Interviewer: The target is an IDEAL domain-containing protein from Bacillales: MEWPNFYSNTYGTNNQQVSGLLSEMLIDEQVRLYRKRTLYQEIDEALAEKDKERFLVLTNELREIMAYEAT

The starting antibody Fv, with heavy (HC) and light (LC) chains each numbered sequentially, is: VH: EVQLQQSGTVLARPGTSVKMSCKASGYIFTDFDMHWVKQRPGQGLEWIGSIDPENGKTNYKQKFKGKAKLTAVTSASTAYMEVNSLTNEDSAVYYCTRDFLGPVLDYWGQGTLVTVSA VL: DIQMTQTTSSLSASLGDRVTIGCRASQDVDDYLNWYQQKPDGAVRLLIYYADLLESGVPSRFSGSGSGTHFSLTISNLEQEDIGTYFCHQSRSLPWTFGSGTKLEIK

Computed backbone of the complex, before any changes:
Amino acid sequence: MEWPNFYSNTYGTNNQQVSGLLSEMLIDEQVRLYRKRTLYQEIDEALAEKDKERFLVLTNELREIMAYEAT
Amino acid sequence: EVQLQQSGTVLARPGTSVKMSCKASGYIFTDFDMHWVKQRPGQGLEWIGSIDPENGKTNYKQKFKGKAKLTAVTSASTAYMEVNSLTNEDSAVYYCTRDFLGPVLDYWGQGTLVTVSA
Amino acid sequence: DIQMTQTTSSLSASLGDRVTIGCRASQDVDDYLNWYQQKPDGAVRLLIYYADLLESGVPSRFSGSGSGTHFSLTISNLEQEDIGTYFCHQSRSLPWTFGSGTKLEIK
């Protein structure tokens, strides 16, 4: 029973079998909230530049974050 | 799911005021502007104005300045519109609708019918 | 103010038809042109935004095209549920304005 192994057992198992979806959902409320704020600015830029492809990608990402927030 | 639930039908006398509500759910209320749209019977859609619920800042179509007043109560996730000095021309269905970052109104309330008659 | 014109006020078509509804802006609105459907009971929903992007949950038989001042909404394989009035909307500049609507009826 080695306490130094606490992180290695957790990370080893989780990295191999836990999907990226679970990792995204659990880790990063603060990163997700920061990303949402930067998304507003980037969407404004895409509109000003008339970059429809970028606008669609960014707004889809924002809608995913917002759907997650509603749960 | 995003929902905008509007208050019920209003029967009003000329010269009075009406205040209607739009309760938002399924998203963070302060993230997006709320717009209001008027539709007279058998007519098209007319934009009234918008409110930024975070700071209360409003925009109005010129003809509605002084006629309509938009407010929001963030703690209740509810936007309000008051229409004063009612006349027959104010008989309409009024919609609230969410501004999705400036190019589009992506969710609409069910509408509030206001009928003004003597 | 930018005027939005839908020259066809009503349109009658058969199930399975392809219909096209036009919309013209009095000034260049780039791609800031959206389409809404109003059902007979008054319910309004978004169909197409940014000229040609399909809203989530809207059937792919709806499509938009155009840019600048001339736009169209196409409904392929018309179904009974498509009865309603269709409005274009410019979001380029305030005040935001709508077309007068095109009422679609099924024969």

Designer: Every structure and binding effect here is a computed estimate, not a measurement.

Interviewer: The first mutant has leucine in place of HC Asp31, alanine in place of HC Leu101, arginine in place of LC Asp31 and leucine in place of LC Ser91. What happens?

Designer: It is predicted to bind more weakly, with no reliable pose. The aspartates formed salt bridges with target Lys36 and Lys52, and Leu101 lay against target Tyr40, Ile43 and Leu62. Losing both charge pairing and hydrophobic bulk probably hurts.

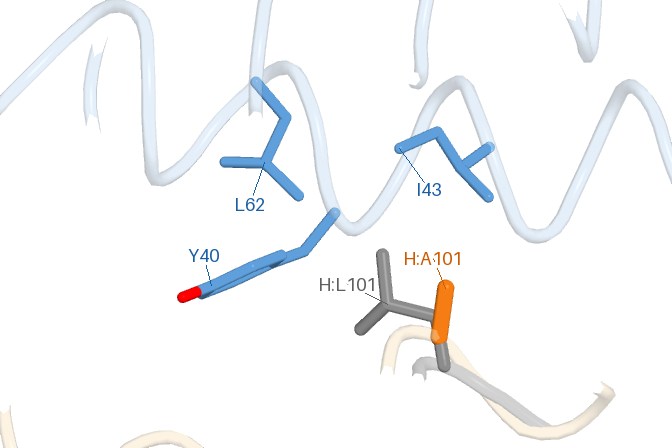
Alanine in place of HC Leu101, overlaid on the earlier pose near target Tyr40, Ile43 and Leu62 (old side chain gray, new orange, target blue). Each close-up shows one of several predicted models, with close polar atoms joined by dashes; the text follows the consensus of the predictions, so the two can differ.

Interviewer: And just leucine in place of HC Asp31 and glycine in place of HC Leu101?

Designer: That also comes out behind in the prediction, without a settled pose. Leucine cannot keep the aspartate's hydrogen bond to target Tyr40, and glycine has no side chain to pack.

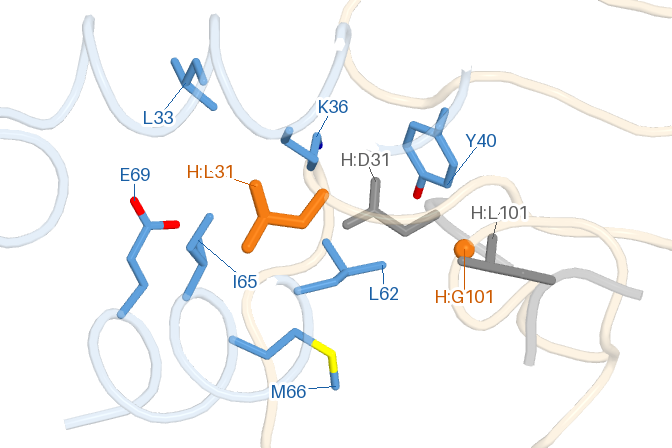
Glycine at HC 101 and leucine at HC 31, near target Lys36, Tyr40 and Leu62.

Interviewer: What about tyrosine in place of HC Phe32, isoleucine in place of HC Pro103, methionine in place of HC Val104 and glutamate in place of LC Asp31?

Designer: This is expected to enhance affinity greatly, and becomes the template. Proline reached only target Phe55, while isoleucine also covers Leu47. Tyr32 still rests on target Met66, Met104 grazes target Arg63, and Glu31 gives up the salt bridge to target Lys52. Wider hydrophobic coverage may explain the gain, though no mutation is isolated.

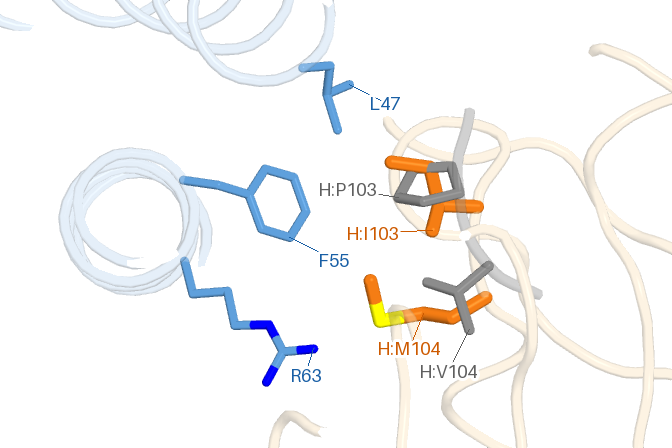
Isoleucine at HC 103 and methionine at HC 104, with target Leu47, Phe55 and Arg63.

Interviewer: Next, leucine in place of HC Tyr27, asparagine in place of HC Ile28, glutamate in place of HC Ile103 and glutamine in place of LC Glu55?

Designer: The mutant is predicted to bind far more weakly, and no clear pose emerges. Position 103 would bring a charge to the nonpolar target Leu47 and Phe55, while LC 55 forfeits its salt bridge to target Arg63.

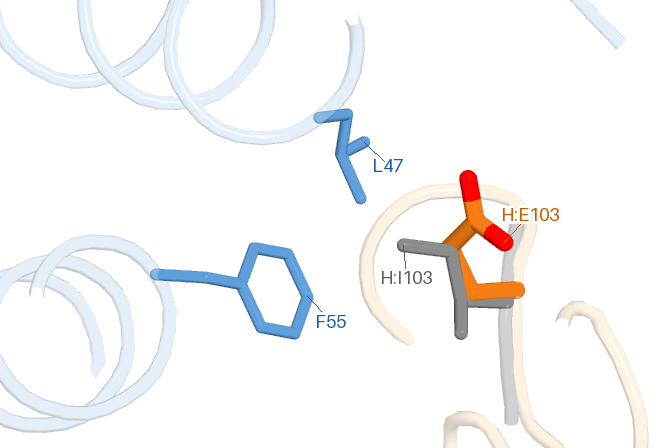
Glutamate at HC 103, with target Leu47 and Phe55.

Interviewer: On the LC, threonine in place of Asp30, arginine in place of Tyr49, threonine in place of Asp52 and valine in place of Leu53?

Designer: These are predicted to be very harmful, leaving the pose uncertain. The aspartates paired with target Lys50 and Lys52, while Tyr49 and Leu53 covered target Phe55. Arginine also adds positive charge near a basic surface.

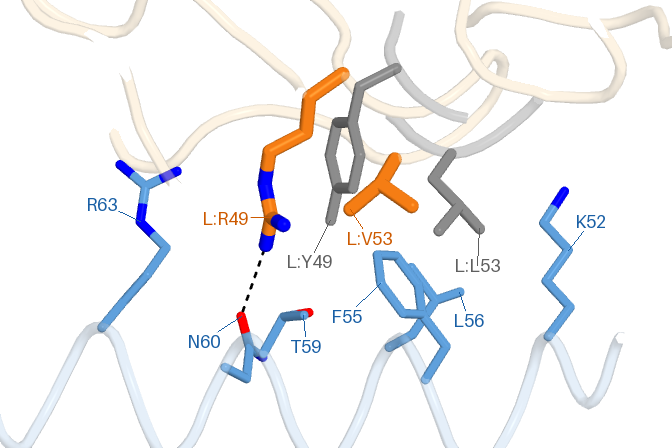
Arginine at LC 49 and valine at LC 53, near target Lys52, Phe55 and Leu56.

Interviewer: How about phenylalanine in place of LC Tyr49 and arginine in place of LC Tyr50?

Designer: The pair falls far behind in the prediction. Tyr50 lay against target Leu47, Lys52 and Phe55, with a backbone hydrogen bond to Lys52. Arginine instead pairs with target Asp44, and Phe49 moves from target Phe55 to Leu47 and Ala48. One salt bridge seems poor compensation for that aromatic packing.

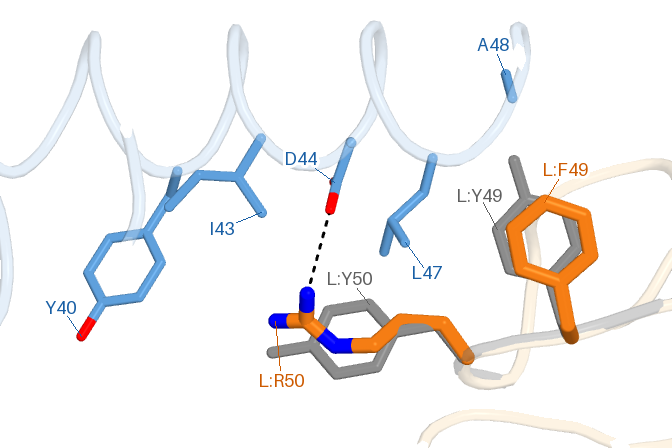
Arginine at LC 50 and phenylalanine at LC 49, with the old binder overlaid on the new pose near target Asp44, Leu47 and Ala48.

Interviewer: Glycine in place of HC Glu54 and threonine in place of LC Leu94?

Designer: They are predicted to be helpful, and join the template. Neither position steadily touches the target before or after, so the contacts don't explain it.

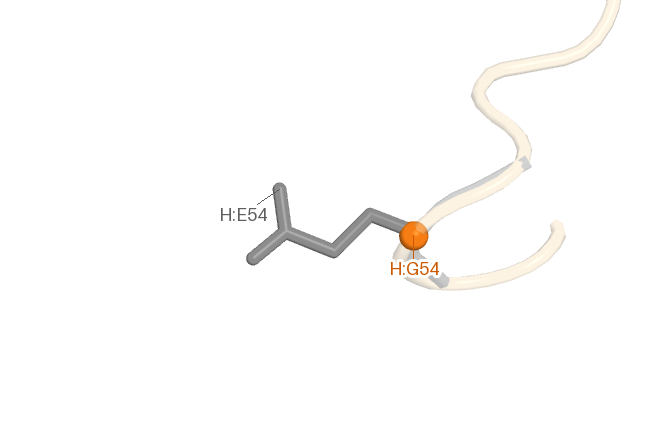
Glycine at HC 54, with no target residue close enough to draw.

Interviewer: On the HC, asparagine in place of Ile28, glutamine in place of Asp31, isoleucine in place of Leu101 and leucine in place of Asp106?

Designer: Expect sharply reduced affinity. Position 28 leaves target Glu69, and the salt bridge to target Lys36 becomes just a hydrogen bond. Ile101 keeps target Tyr40 but trades Ile43 and Thr59 for Phe55.

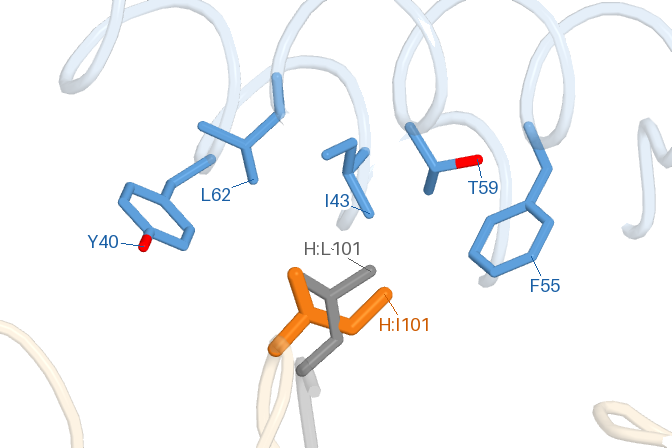
Isoleucine at HC 101, near target Tyr40, Ile43 and Phe55.

Interviewer: Aspartate in place of HC Tyr32, glutamate in place of HC Leu101, leucine in place of LC Tyr49 and serine in place of LC Tyr50?

Designer: This comes out far behind in the prediction, with no dependable pose. Rings that covered target Met66 and Phe55 disappear, and placing a charge against target Ile43 is probably costly.

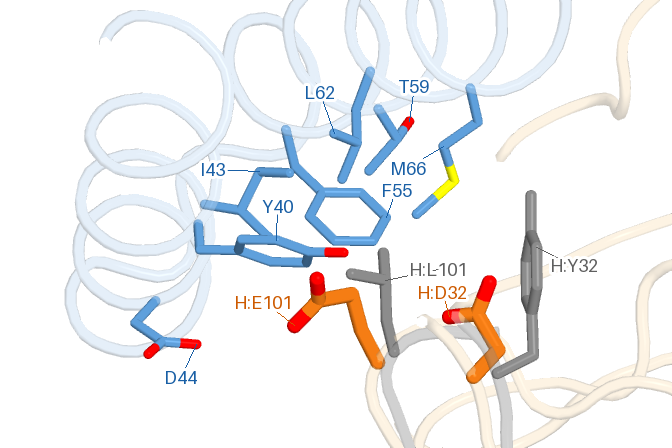
Glutamate at HC 101 and aspartate at HC 32, near target Tyr40, Ile43 and Met66.

Interviewer: Glutamate in place of HC Ile103, with leucine in place of LC Asp52?

Designer: Much weaker binding is predicted, again without a firm pose. The chemistry looks reversed: an acid faces the greasy target Leu47 and Phe55, while a nonpolar residue replaces the partner of target Lys52.

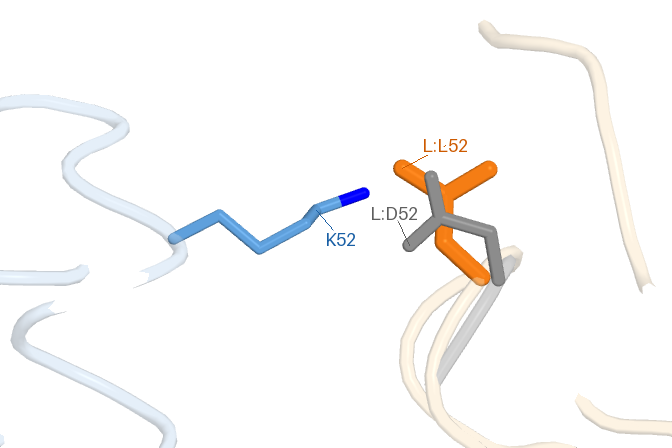
Leucine at LC 52, overlaid on the earlier pose beside target Lys52.

Interviewer: Suppose phenylalanine goes in place of each of HC Asp31, LC Glu31 and LC Tyr32, with leucine in place of LC Glu55?

Designer: That is predicted to be very harmful, and the pose is unresolved. The salt bridges to target Lys36 and Arg63 become impossible, and extra hydrophobicity apparently cannot substitute.

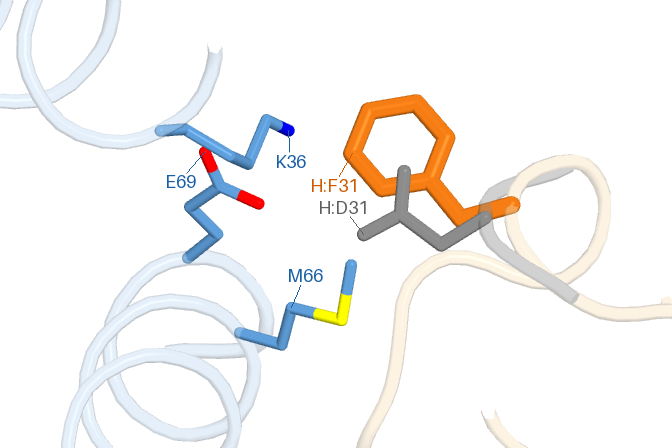
Phenylalanine at HC 31, with target Lys36, Met66 and Glu69.

Interviewer: Serine in place of HC Asp31 and tyrosine in place of LC Glu55?

Designer: Affinity is expected to drop steeply. The same salt bridges vanish, and the replacements only brush the target. LC Tyr32 also loses target Leu47. Polarity without charge seems insufficient.

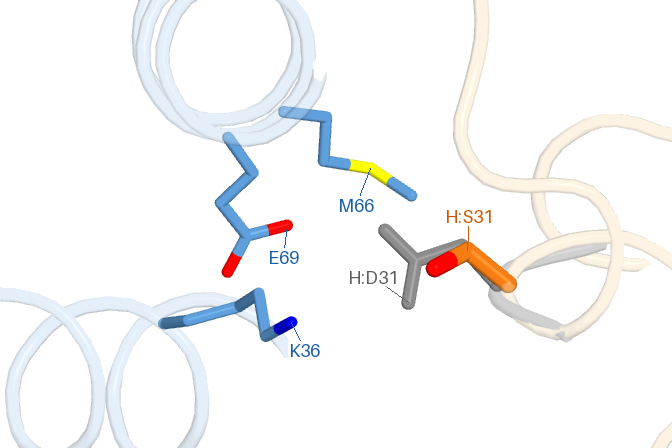
Serine at HC 31, with target Lys36, Met66 and Glu69.

Interviewer: Tryptophan in place of both HC Tyr27 and LC Leu53, valine in place of HC Tyr32 and tyrosine in place of LC Asp30?

Designer: The prediction puts it far behind. The tryptophans touch more of the target, Trp27 reaching Met66 and Trp53 spreading to Leu47, Lys50 and Asp51. But the pose shifts, and the salt bridge from LC 30 to target Lys50 is gone.

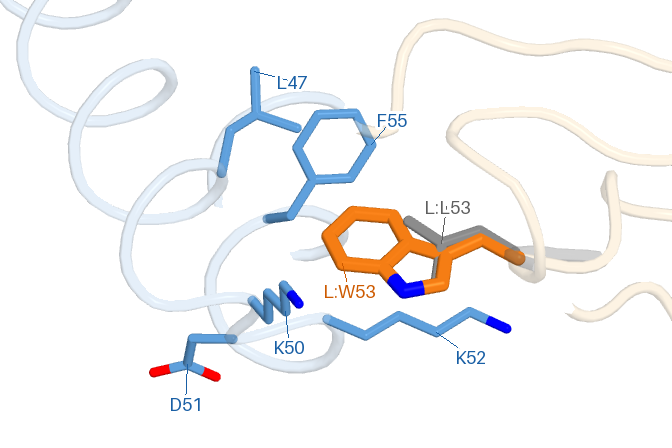
Tryptophan at LC 53, with the old binder overlaid on the new pose near target Leu47, Lys52 and Phe55.

Interviewer: Lysine in place of HC Tyr27, tryptophan in place of HC Tyr32, histidine in place of HC Leu101 and phenylalanine in place of LC Leu53?

Designer: It is predicted to bind much more weakly. Trp32 and Phe53 keep the old partners, and His101 gains a hydrogen bond to target Asp44. However, position 101 loses target Thr59 and HC Ile103 loses target Leu47, perhaps because the rings disturb the fit.

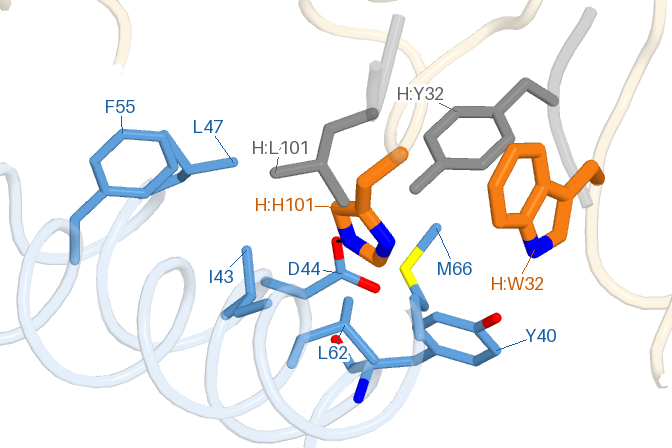
Histidine at HC 101 and tryptophan at HC 32, near target Tyr40, Asp44 and Met66.

Interviewer: Asparagine in place of HC Gly26 and glutamine in place of LC Leu53?

Designer: These are expected to reduce affinity. Position 26 still just skims target Ala70. Leucine touched target Lys52, Phe55 and Leu56, but glutamine keeps only Leu56. LC Tyr49 also loses target Phe55, and LC Tyr50 its hydrogen bond, suggesting that leucine supports its neighbors.

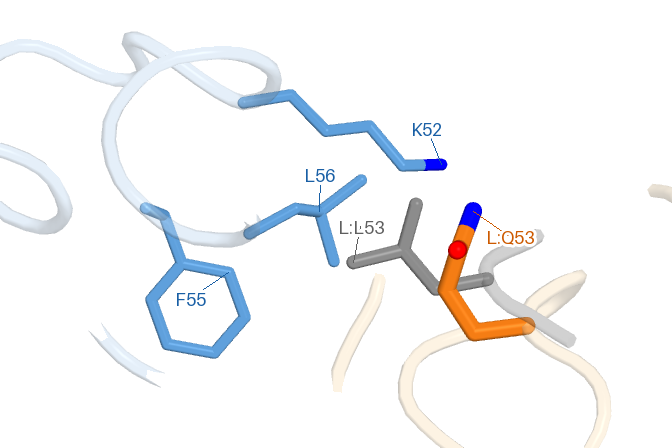
Glutamine at LC 53, with target Lys52, Phe55 and Leu56.

Interviewer: On the HC, arginine in place of Gly26, leucine in place of Phe100, isoleucine in place of Leu101 and glutamine in place of Asp106?

Designer: The set is predicted to be very harmful, despite new hydrogen bonds elsewhere. Phe100 spanned target Leu62 and Arg63, whereas leucine reaches only Leu62. Ile101 again swaps target Thr59 for Phe55, and Arg26 leans on target Ala70.

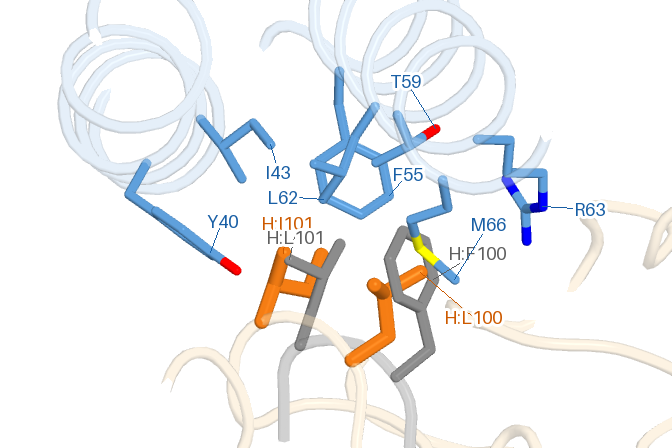
Isoleucine at HC 101 and leucine at HC 100, near target Phe55, Leu62 and Arg63.

Interviewer: Leucine in place of HC Gly26 and tyrosine in place of HC Phe100?

Designer: Predicted affinity falls sharply. Tyrosine keeps the packing and adds backbone hydrogen bonds to target Thr59 and Arg63, while Leu26 hardly meets the target. HC Arg98 now sits near target Arg63 and may repel it, but the contacts give no clear explanation.

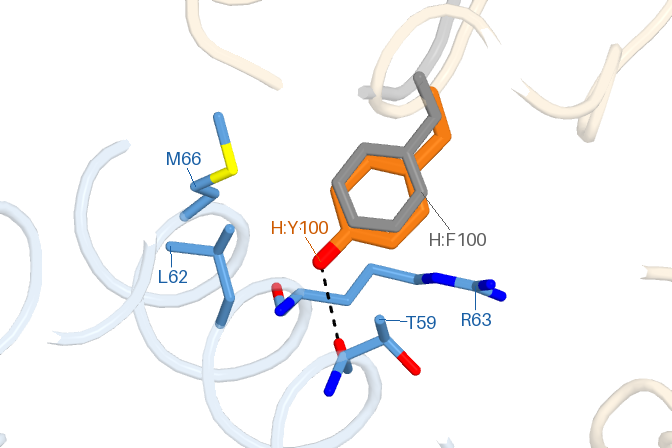
Tyrosine at HC 100, with target Thr59, Leu62 and Arg63.

Interviewer: Serine in place of HC Asp31, glutamate in place of both HC Ile103 and LC Leu53, and aspartate in place of LC Glu31?

Designer: It lands far behind in the prediction, with no trustworthy pose. Target Lys36 loses its acidic partner, and acids replace nonpolar side chains against target Phe55, a likely mismatch.

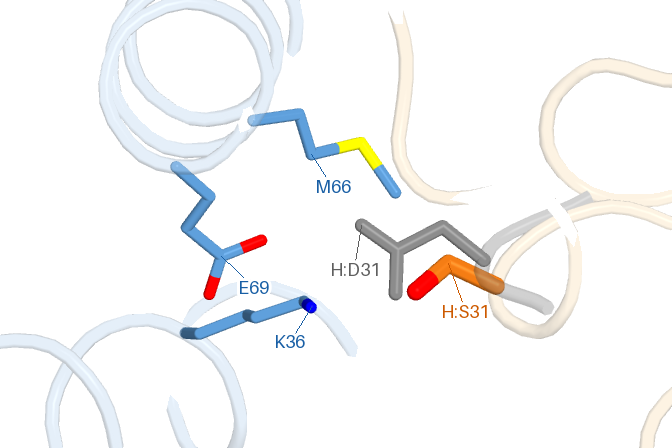
Serine at HC 31, overlaid on the earlier pose near target Lys36, Met66 and Glu69.

Interviewer: Which design is best overall?

Designer: The template carrying HC Tyr32, Gly54, Ile103 and Met104 with LC Glu31 and Thr94. It is predicted to bind far more tightly than the start, with moderate confidence in the interface: VH: EVQLQQSGTVLARPGTSVKMSCKASGYIFTDYDMHWVKQRPGQGLEWIGSIDPGNGKTNYKQKFKGKAKLTAVTSASTAYMEVNSLTNEDSAVYYCTRDFLGIMLDYWGQGTLVTVSA VL: DIQMTQTTSSLSASLGDRVTIGCRASQDVDEYLNWYQQKPDGAVRLLIYYADLLESGVPSRFSGSGSGTHFSLTISNLEQEDIGTYFCHQSRSTPWTFGSGTKLEIK

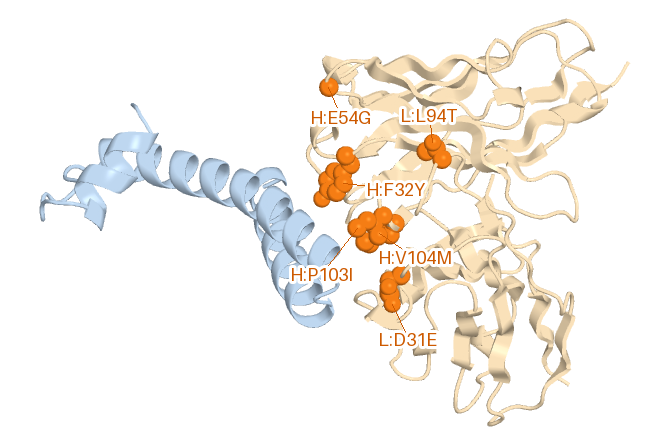
The final complex, with the target pale blue, the binder pale orange and changed side chains as orange spheres.

Interviewer: What does this target want from a binder?

Designer: The predictions favor nonpolar and aromatic side chains on its helices: HC Leu101 against target Tyr40 and Ile43, HC Phe100 against Leu62 and Arg63, HC Tyr32 against Met66, and HC Ile103 with LC Tyr32, Tyr49, Tyr50 and Leu53 over the Leu47 and Phe55 patch. Around these they favor acids, with HC Asp31 and LC Asp30, Asp52 and Glu55 pairing with target Lys36, Lys50, Lys52 and Arg63 respectively.

Because mutations came in groups, individual preferences remain inferences. Still, the predictions argue against neutralizing those acids, putting charge on the hydrophobic patch, shrinking the packing residues, or adding bulk merely to gain contacts.